# A nanobody against an Actinomycetaceae DUF7455 protein

Our target is a DUF7455 domain-containing protein from Actinomycetaceae, and the sequence shown may be one domain of it. The site brings together helix, strand and loop residues, and our binder is a 124-residue nanobody.

Target sequence: MNEVNEETVADTQTGLLVSDRCDLCGAQAFVEVVMNSGALLFCGHHARKFRDSYSKTAVKVNDYTHLLQA

Starting nanobody: QVQLVESGGGLVQAGGSLRLSCAASERTDSINNMGWFRQAPGKEREFVAAILFVIDYPDYADSVKGRFTISRDNNKNTISLQMNSLKPEDTAVYYCAASEIVGARLREEEYDHWGQGTQVTVSS

Predicted starting complex, target first:
């Protein structure tokens, strides 16, 4: 997996950067939940915990947690 | 325009409990965070608690963790703050606040809508 380049985030299937952090705990983020009014970033743990909740309202979910299982 | 109405303040002895409520003037899907701030005389307004609606995630100031519980009524844009084990230092005007921003741990300036405040007085 390549690191996400800031220049490519908006126009490719680029994932999250290593520097992107979970909004709840600060661990590396692997999920971006896009809403009309902003976005939330989650680590694998918090994404799994809240997936049912945020899926109800998300406009788009960029989920890269498959990368955690190699 | 969203208007916030607080209720439930009053006078209580130390160790007692109060429950504050805050209702938005009408149902709106644009509100994504609601919370409580408080201001004691001569002090800056400080964060107390907030809830992020999309995941029902509460956050609390360290000074109130374990004593206060924020909750949301799923049928409307209403939040409550259950305040237990009250101390004289909890005496303040409590303000309800709301934001359209979906982020966690919002700063005070990120809240766009504010109530008029309700007085909580804890006597020793």
């Amino acid at each position: 997996m390549n690191e996400v380049n800031e220049e490519t985030v908006a126009d490719t299937q680029t994932g999250l950067l290593v520097s992107d952090r979970c909004d709840l705990c600060g661990a590396q983020a692997f999920v971006e939940v896009v809403m009309n009014s902003g976005a939330l970033l989650f680590c694998g743990h918090h994404a799994r915990k809240f997936r049912d909740s945020y899926s109800k309202t998300a406009v788009k979910v960029n989920d890269y947690t498959h990368l955690l299982q190699a | 325009q969203v208007q916030l109405v607080e209720s439930g303040g009053g006078l209580v002895q130390a160790g007692g409990s109060l429950r504050l409520s805050c209702a938005a003037s009408e149902r709106t899907d644009s509100i994504n965070n609601m919370g409580w701030f408080r201001q004691a005389p001569g002090k800056e307004r400080e964060f107390v608690a907030a809830i992020l609606f999309v995941i029902d995630y509460p956050d609390y100031a360290d000074s109130v963790k374990g004593r206060f519980t924020i909750s949301r009524d799923n049928n409307k844009n209403t939040i409550s703050l259950q305040m237990n084990s009250l101390k004289p230092e909890d005496t303040a005007v409590y303000y309800c606040a709301a934001s359209e921003i979906v982020g966690a741990r919002l700063r005070e300036e990120e809240y766009d809508h504010w109530g008029q405040g309700t007085q909580v007085t804890v006597s020793s």

Numbering runs sequentially along each chain, without any antibody convention. Every structure and every effect on binding described here comes from computation, not experiment.

Let's get our bearings. In the binder's CDR2, Leu52 rests on target Leu40, Val54 on Met35 and Tyr54, Ile55 on Leu24, Phe42 and Phe50, and Tyr57 on Leu24 and Phe50. In CDR3, Val102 lies against target Met35, Gly38 and Ala39, and Ala104 against Asp23. Target Ser37 hydrogen-bonds with CDR1's Asn32 and through a backbone bond with CDR3's Glu100.

Each variant is built on the best design so far, the current lead, and compared with it. All replacements are in the binder.

## CDR2 and the contacts around it

We begin with Ile55Trp, which scores far below the current lead, our starting design. Isoleucine nestles among target Leu24, Phe42 and Phe50, whereas with tryptophan no reliable complex is predicted. Both are hydrophobic, so the likely trouble is fitting a large, rigid ring into that space.

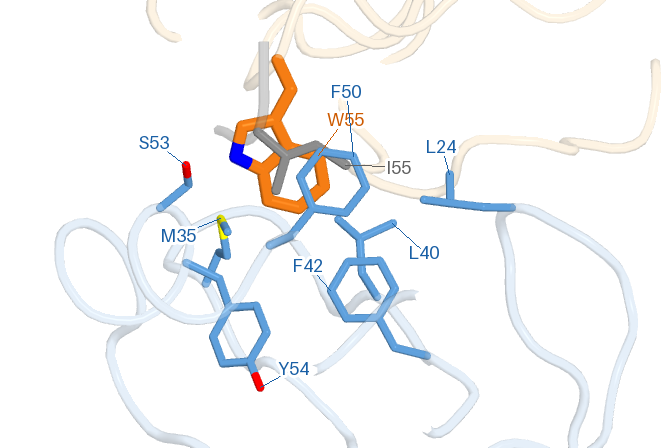
Ile55Trp beside target Leu24, Phe42 and Phe50, with the old side chain gray, the new one orange and target residues blue. Only one of the repeated predictions is pictured each time, with dashes for its possible hydrogen bonds; the text goes by what most predictions agree on, which may be fewer bonds.

Now take Val54Arg, Ile55Met and Val102Thr together, which are predicted to diminish binding sharply. The binder's placement becomes uncertain. Both valines normally touch target Met35, and a charge or a hydroxyl may suit that greasy neighbor poorly, while methionine is floppier than the isoleucine it replaces. Any of them could be responsible.

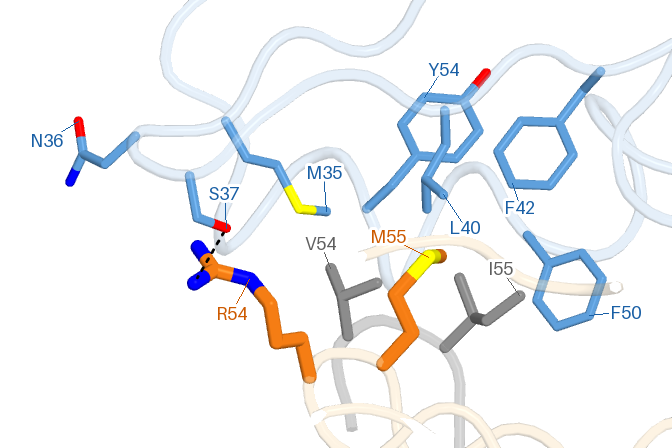
Ile55Met and Val54Arg near target Met35, Phe42, Phe50 and Tyr54.

The combination of Asn32His, Leu52Val and Glu100Asp scores below the current lead. Val52 still reaches target Leu40, but His32 makes no lasting contact and Asp100 only grazes Ser37. Both hydrogen bonds to that serine are gone, though the shorter side chain at 52 could also explain the drop.

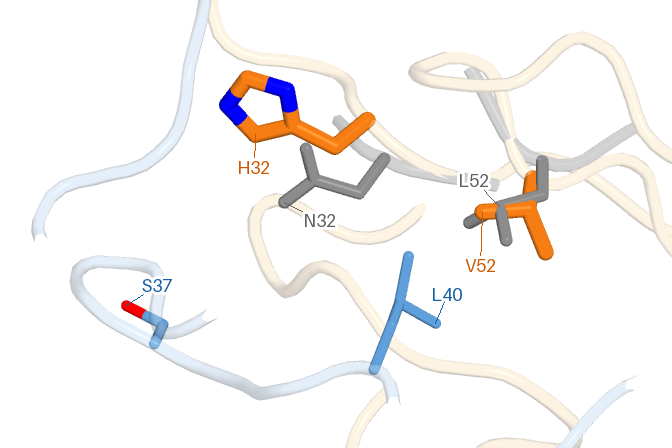
Leu52Val and Asn32His with target Ser37 and Leu40.

## CDR3 along the target's loops

With Tyr57Phe, Ile101Leu and Val102Glu, the variant scores well below the current lead. We get no dependable model of the complex. The first two replacements are chemically mild, so suspicion falls on the glutamate, which brings a charge to where valine meets target Met35, Gly38 and Ala39. That remains an inference.

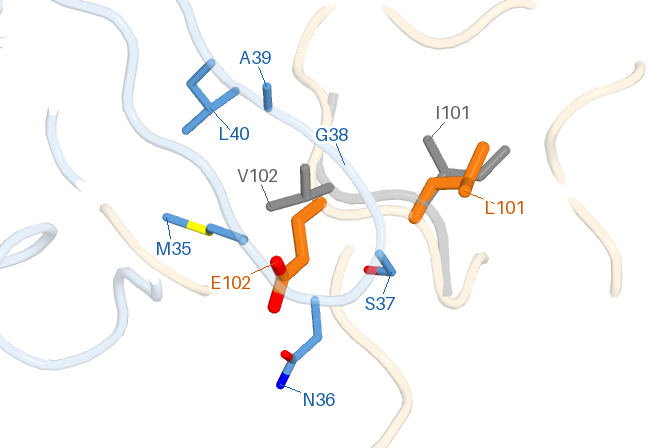
Val102Glu and Ile101Leu near target Met35, Ser37, Gly38 and Ala39.

Ala104Ile on its own is predicted to diminish binding greatly. Alanine sets a small methyl group against target Asp23, and with isoleucine the binder has no trustworthy position. The extra bulk may be awkward with CDR3 as it stands, but the contacts don't tell us why.

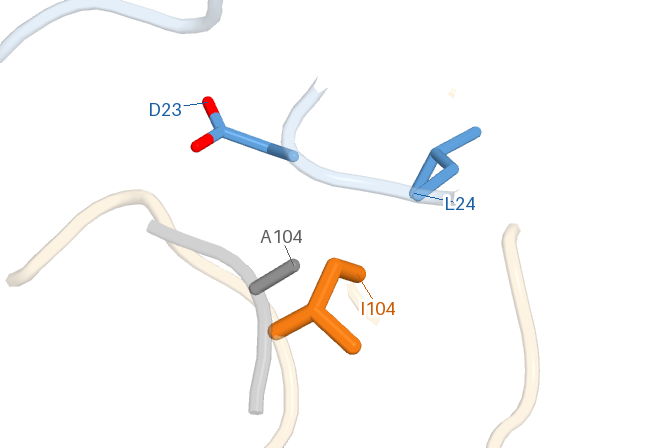
Ala104Ile near target Asp23 and Leu24, with the variant laid onto the earlier design's pose.

## The helical face and Met35

Next come Ile55Trp, Tyr57Trp and Val102Tyr, and this variant scores far below the current lead. Large rings replace side chains that meet target Leu24, Phe50 and Met35, and no clear binding arrangement emerges. Since Ile55Trp does this by itself, we learn little about the other two.

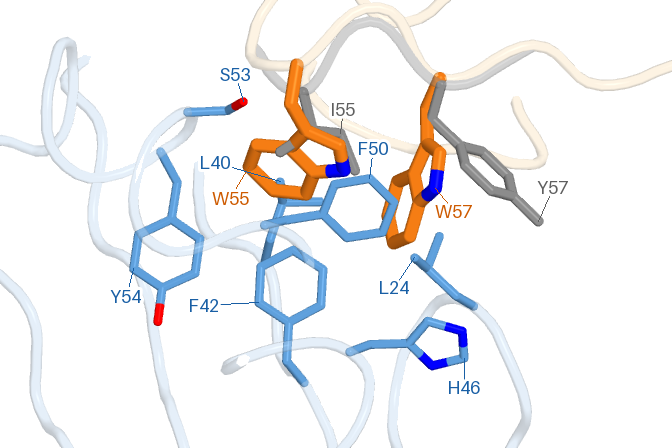
Ile55Trp and Tyr57Trp near target Leu24, Phe42 and Phe50, with the variant laid onto the earlier design's pose.

For Val54Tyr alone, the prediction is greatly diminished binding. The binder's valine fits against target Met35 and the target's own Tyr54, while the variant cannot be placed reliably. A long aromatic side chain probably asks for more room than this spot offers.

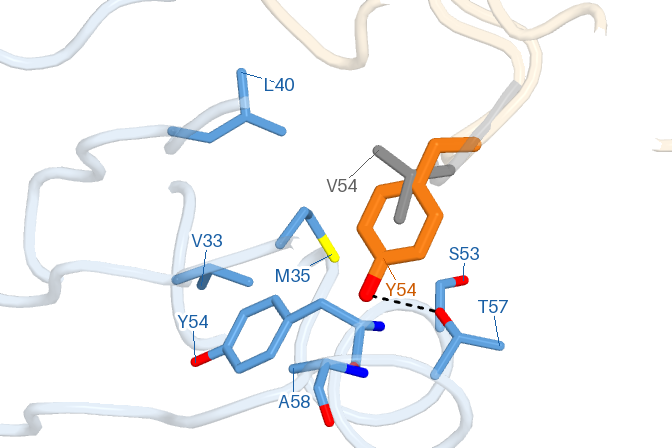
Binder Val54Tyr near target Met35, Leu40, Tyr54 and Thr57.

Val54Leu with Glu100Met and Val102Lys scores a long way below the current lead. Again the complex is poorly defined. Leucine changes the shape presented to target Met35 and Tyr54, lysine brings a charge toward Met35, and methionine replaces a residue bonded to Ser37. We cannot separate their effects.

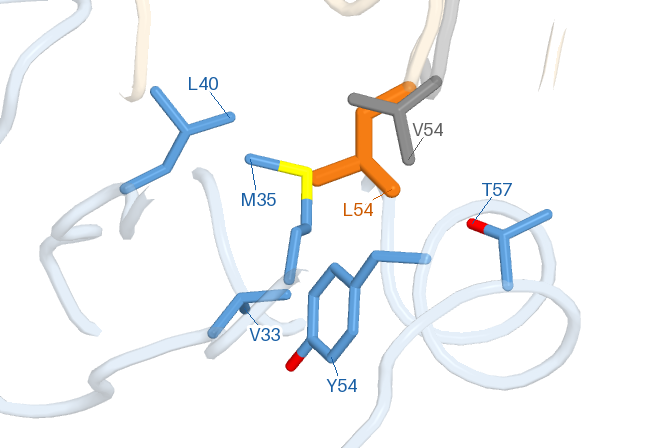
Binder Val54Leu near target Met35, Leu40 and Tyr54.

Val54Leu, this time with Tyr57Val and Val102Trp, is predicted to diminish binding steeply. There is no credible pose to inspect. Plausibly, valine is too short to cover target Leu24 and Phe50 as tyrosine does, while the larger residues at 54 and 102 crowd Met35.

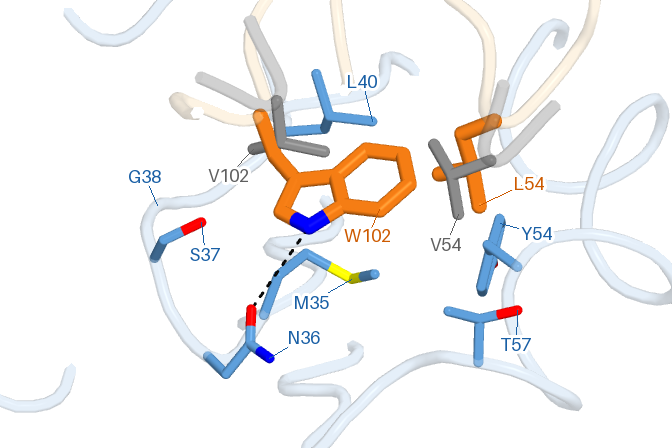
Val102Trp and Val54Leu around target Met35, Gly38 and Tyr54.

Put in Val54Thr, Tyr57Glu and Ala104Thr, and the design scores far below the current lead. Its position on the target is unresolved. All three add polarity, facing target Met35, Phe50 and Asp23 respectively. Burying a polar group without a partner is costly, which may be the problem here.

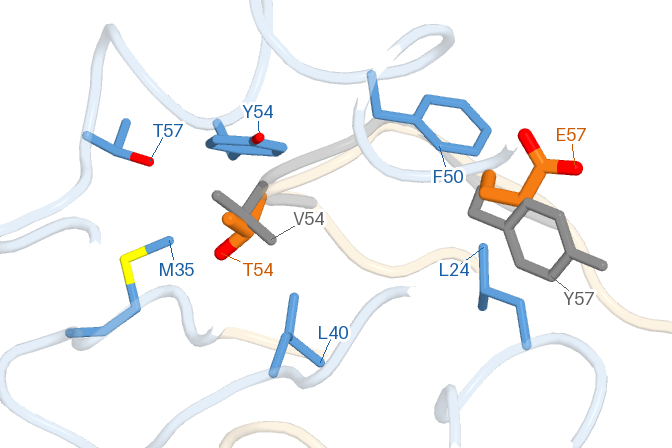
Val54Thr and Tyr57Glu near target Leu24, Met35, Phe50 and Tyr54, with the variant laid onto the earlier design's pose.

Ile55Leu, Val102Met and Gly103Phe together are predicted to diminish binding severely. These are all nonpolar, yet no convincing complex forms in the model. Leucine branches differently against target Phe42 and Phe50, and methionine is longer than valine. Gly103 only brushes target Leu40, but glycine may permit a backbone shape that phenylalanine resists.

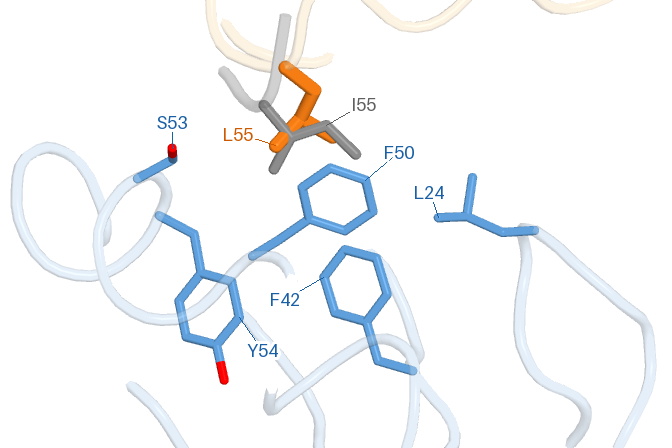
Ile55Leu among target Leu24, Phe42 and Phe50.

## Ser37 and Phe50

The single replacement Glu100Asn scores about level with the current lead. The backbone hydrogen bond to target Ser37 gives way to a glancing contact. So neither that bond nor the negative charge appears essential, and we keep the starting design.

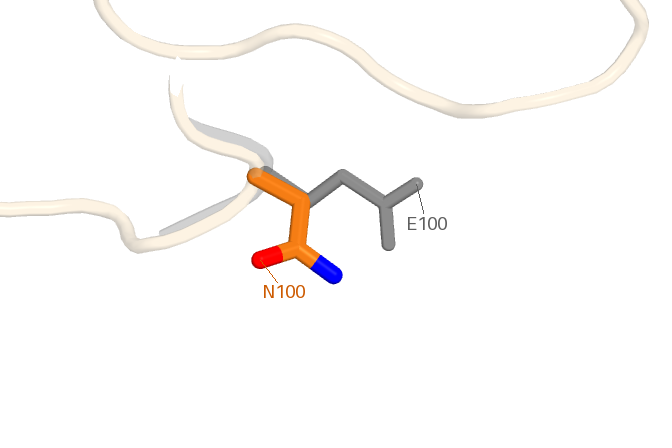
Glu100Asn, with no target residue close enough to be drawn.

Tyr57Trp by itself is predicted to boost binding, and it becomes the current lead. Tryptophan lies on target Leu24 and Phe50, just as tyrosine does, and its broader ring probably covers them more fully. Over in CDR3, Val102 also gains a backbone-to-backbone hydrogen bond with target Ser37. Notice that this same replacement was hidden inside an earlier, poorly scoring trio.

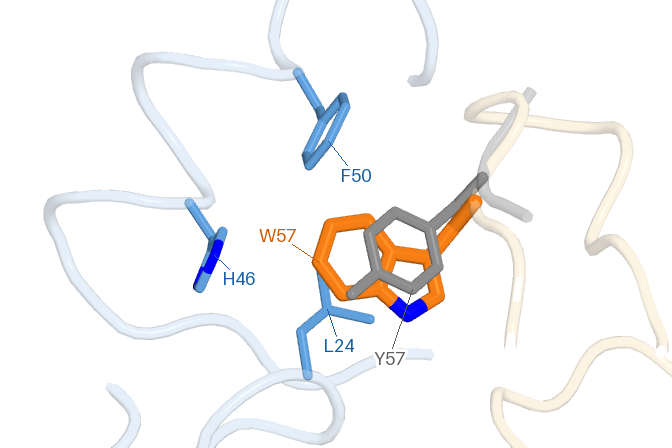
Tyr57Trp beside target Leu24, His46 and Phe50.

## The Asp23 and Leu24 edge

With Trp57 in place, Val54Ile, Ile101Val and Ala104Gly score far below the current lead. Ile54 keeps target Met35 but loses Tyr54, and Gly104 no longer holds against Asp23. Val101 skims Ser37 much as isoleucine does. The two lost contacts are the likeliest causes, in unknown proportion.

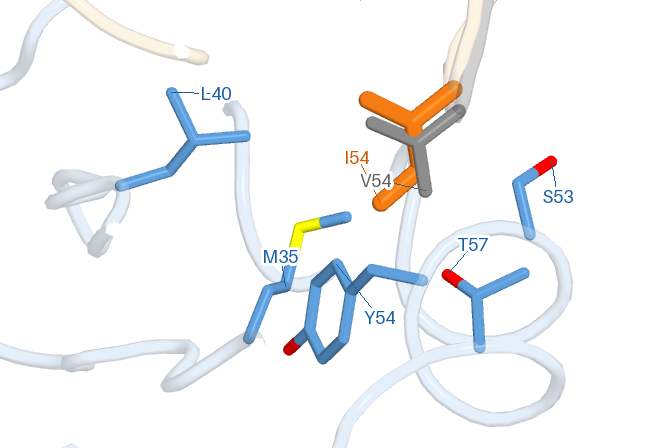
Binder Val54Ile near target Met35, Leu40 and Tyr54.

Ile101Arg, Ala104Ile and Arg105His together score above the current lead, and we carry all three forward. Ile104 touches target Leu24 as well as Asp23, extending the hydrophobic contact. Arg101 only skims Ser37, and position 105 has no steady contact before or after.

Remember that Ala104Ile alone fared very badly in the starting design. Trp57 or the new CDR3 neighbors may help accommodate it, but we cannot assign the gain to one replacement.

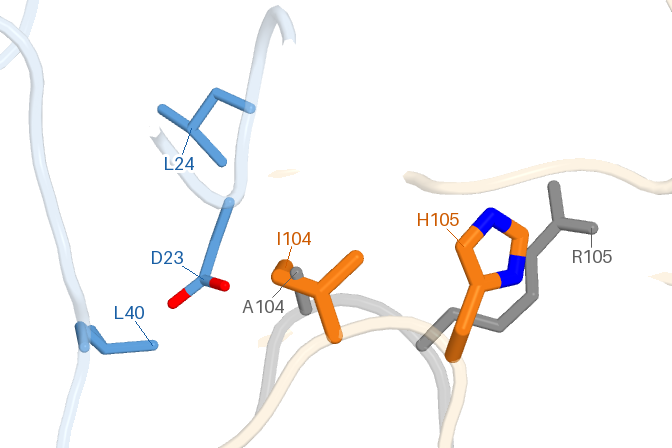
Ala104Ile and Arg105His near target Asp23, Leu24 and Leu40.

## Where CDR2 and CDR3 meet the target

Trp57Asn, Val102Ala and Glu108Leu are predicted to diminish binding heavily. Asn57 hardly reaches target Leu24 and Phe50. Ala102 loses valine's contacts in this lead with Gly38 and Leu40, but keeps Met35 and backbone bonding to Ser37. Position 108 stays out of steady contact. Losing the large ring is a plausible cause, though it isn't isolated.

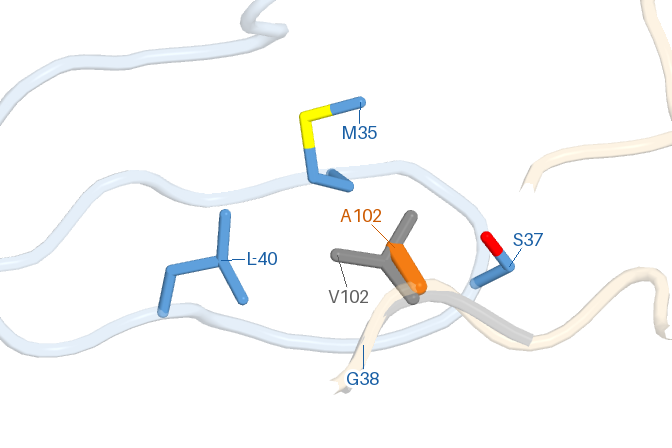
Val102Ala near target Met35, Ser37, Gly38 and Leu40.

The variant carrying Leu52Asp, Gly103Ala and Ile104Arg scores far below the current lead. No reliable pose remains. Charges replace the hydrophobic side chains that meet target Leu40 and Leu24, and alanine may restrict the loop. You might expect arginine to pair with target Asp23, but we have no evidence that it does.

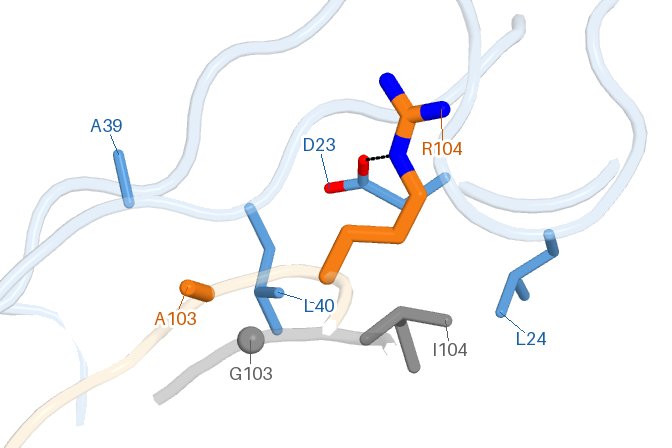
Ile104Arg and Gly103Ala near target Asp23, Leu24 and Leu40.

Asn32Glu, Glu100Val and Val102Ala are predicted to boost binding, giving us a new current lead. Glu32 gives up the hydrogen bond to target Ser37 and just brushes Met35, and Val100 only grazes Ser37. Ala102 sheds Gly38 and Leu40 but keeps Met35 and the backbone bond to Ser37, while Arg101 now settles against Gly38.

Perhaps the smaller residue lets the loop reseat, although these contacts don't fully explain the gain. Alanine is evidently acceptable at 102 here, which strengthens our suspicion of Trp57Asn earlier.

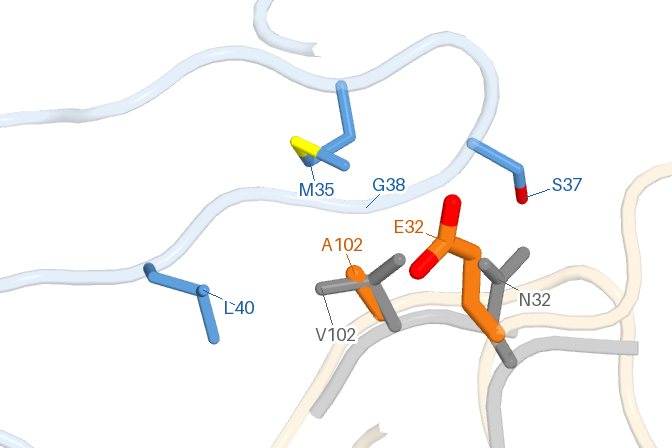
Val102Ala and Asn32Glu near target Met35, Ser37 and Gly38.

## What this target wants

That last lead is the best design overall. It scores far above the start, with a confidently predicted interface, and carries Asn32Glu, Tyr57Trp, Glu100Val, Ile101Arg, Val102Ala, Ala104Ile and Arg105His.

Final nanobody: QVQLVESGGGLVQAGGSLRLSCAASERTDSIENMGWFRQAPGKEREFVAAILFVIDWPDYADSVKGRFTISRDNNKNTISLQMNSLKPEDTAVYYCAASVRAGIHLREEEYDHWGQGTQVTVSS

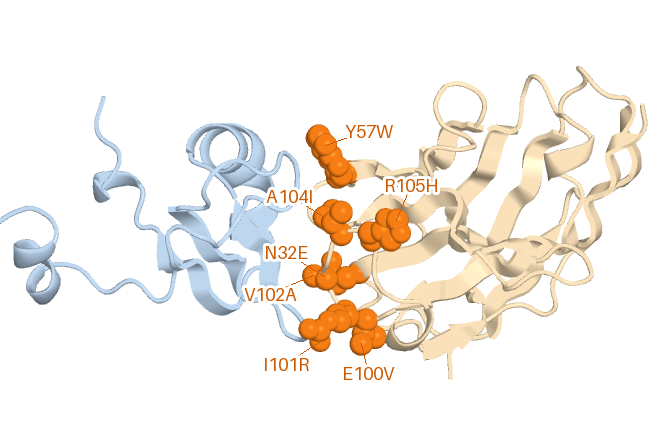
The whole final complex, with the target pale blue, the binder pale orange and side chains that differ from the start as orange spheres.

The predictions favor a closely fitted hydrophobic CDR2. Keep Leu52 on target Leu40, Val54 on Met35 and Tyr54, and Ile55 among Leu24, Phe42 and Phe50. Every variant altering those positions scores lower, though most carry other replacements too. At 57, a broad aromatic ring over target Leu24 and Phe50 is favored, and tryptophan is the one gain traced to a single replacement.

In CDR3, the predictions favor a small nonpolar residue at 102, touching target Met35 while its backbone bonds to Ser37. Arg101 rests on target Gly38, and Gly103 is best left alone on present evidence. Isoleucine at 104 can span target Asp23 and Leu24, but is favored only alongside the other changes. The original Ser37 hydrogen bonds from binder positions 32 and 100 appear dispensable.

What the predictions warn against is a large ring at 54 or 55 and, less certainly, bulk at 102 or charge on the hydrophobic contacts. This target seems to reward nonpolar side chains of just the size each spot can hold.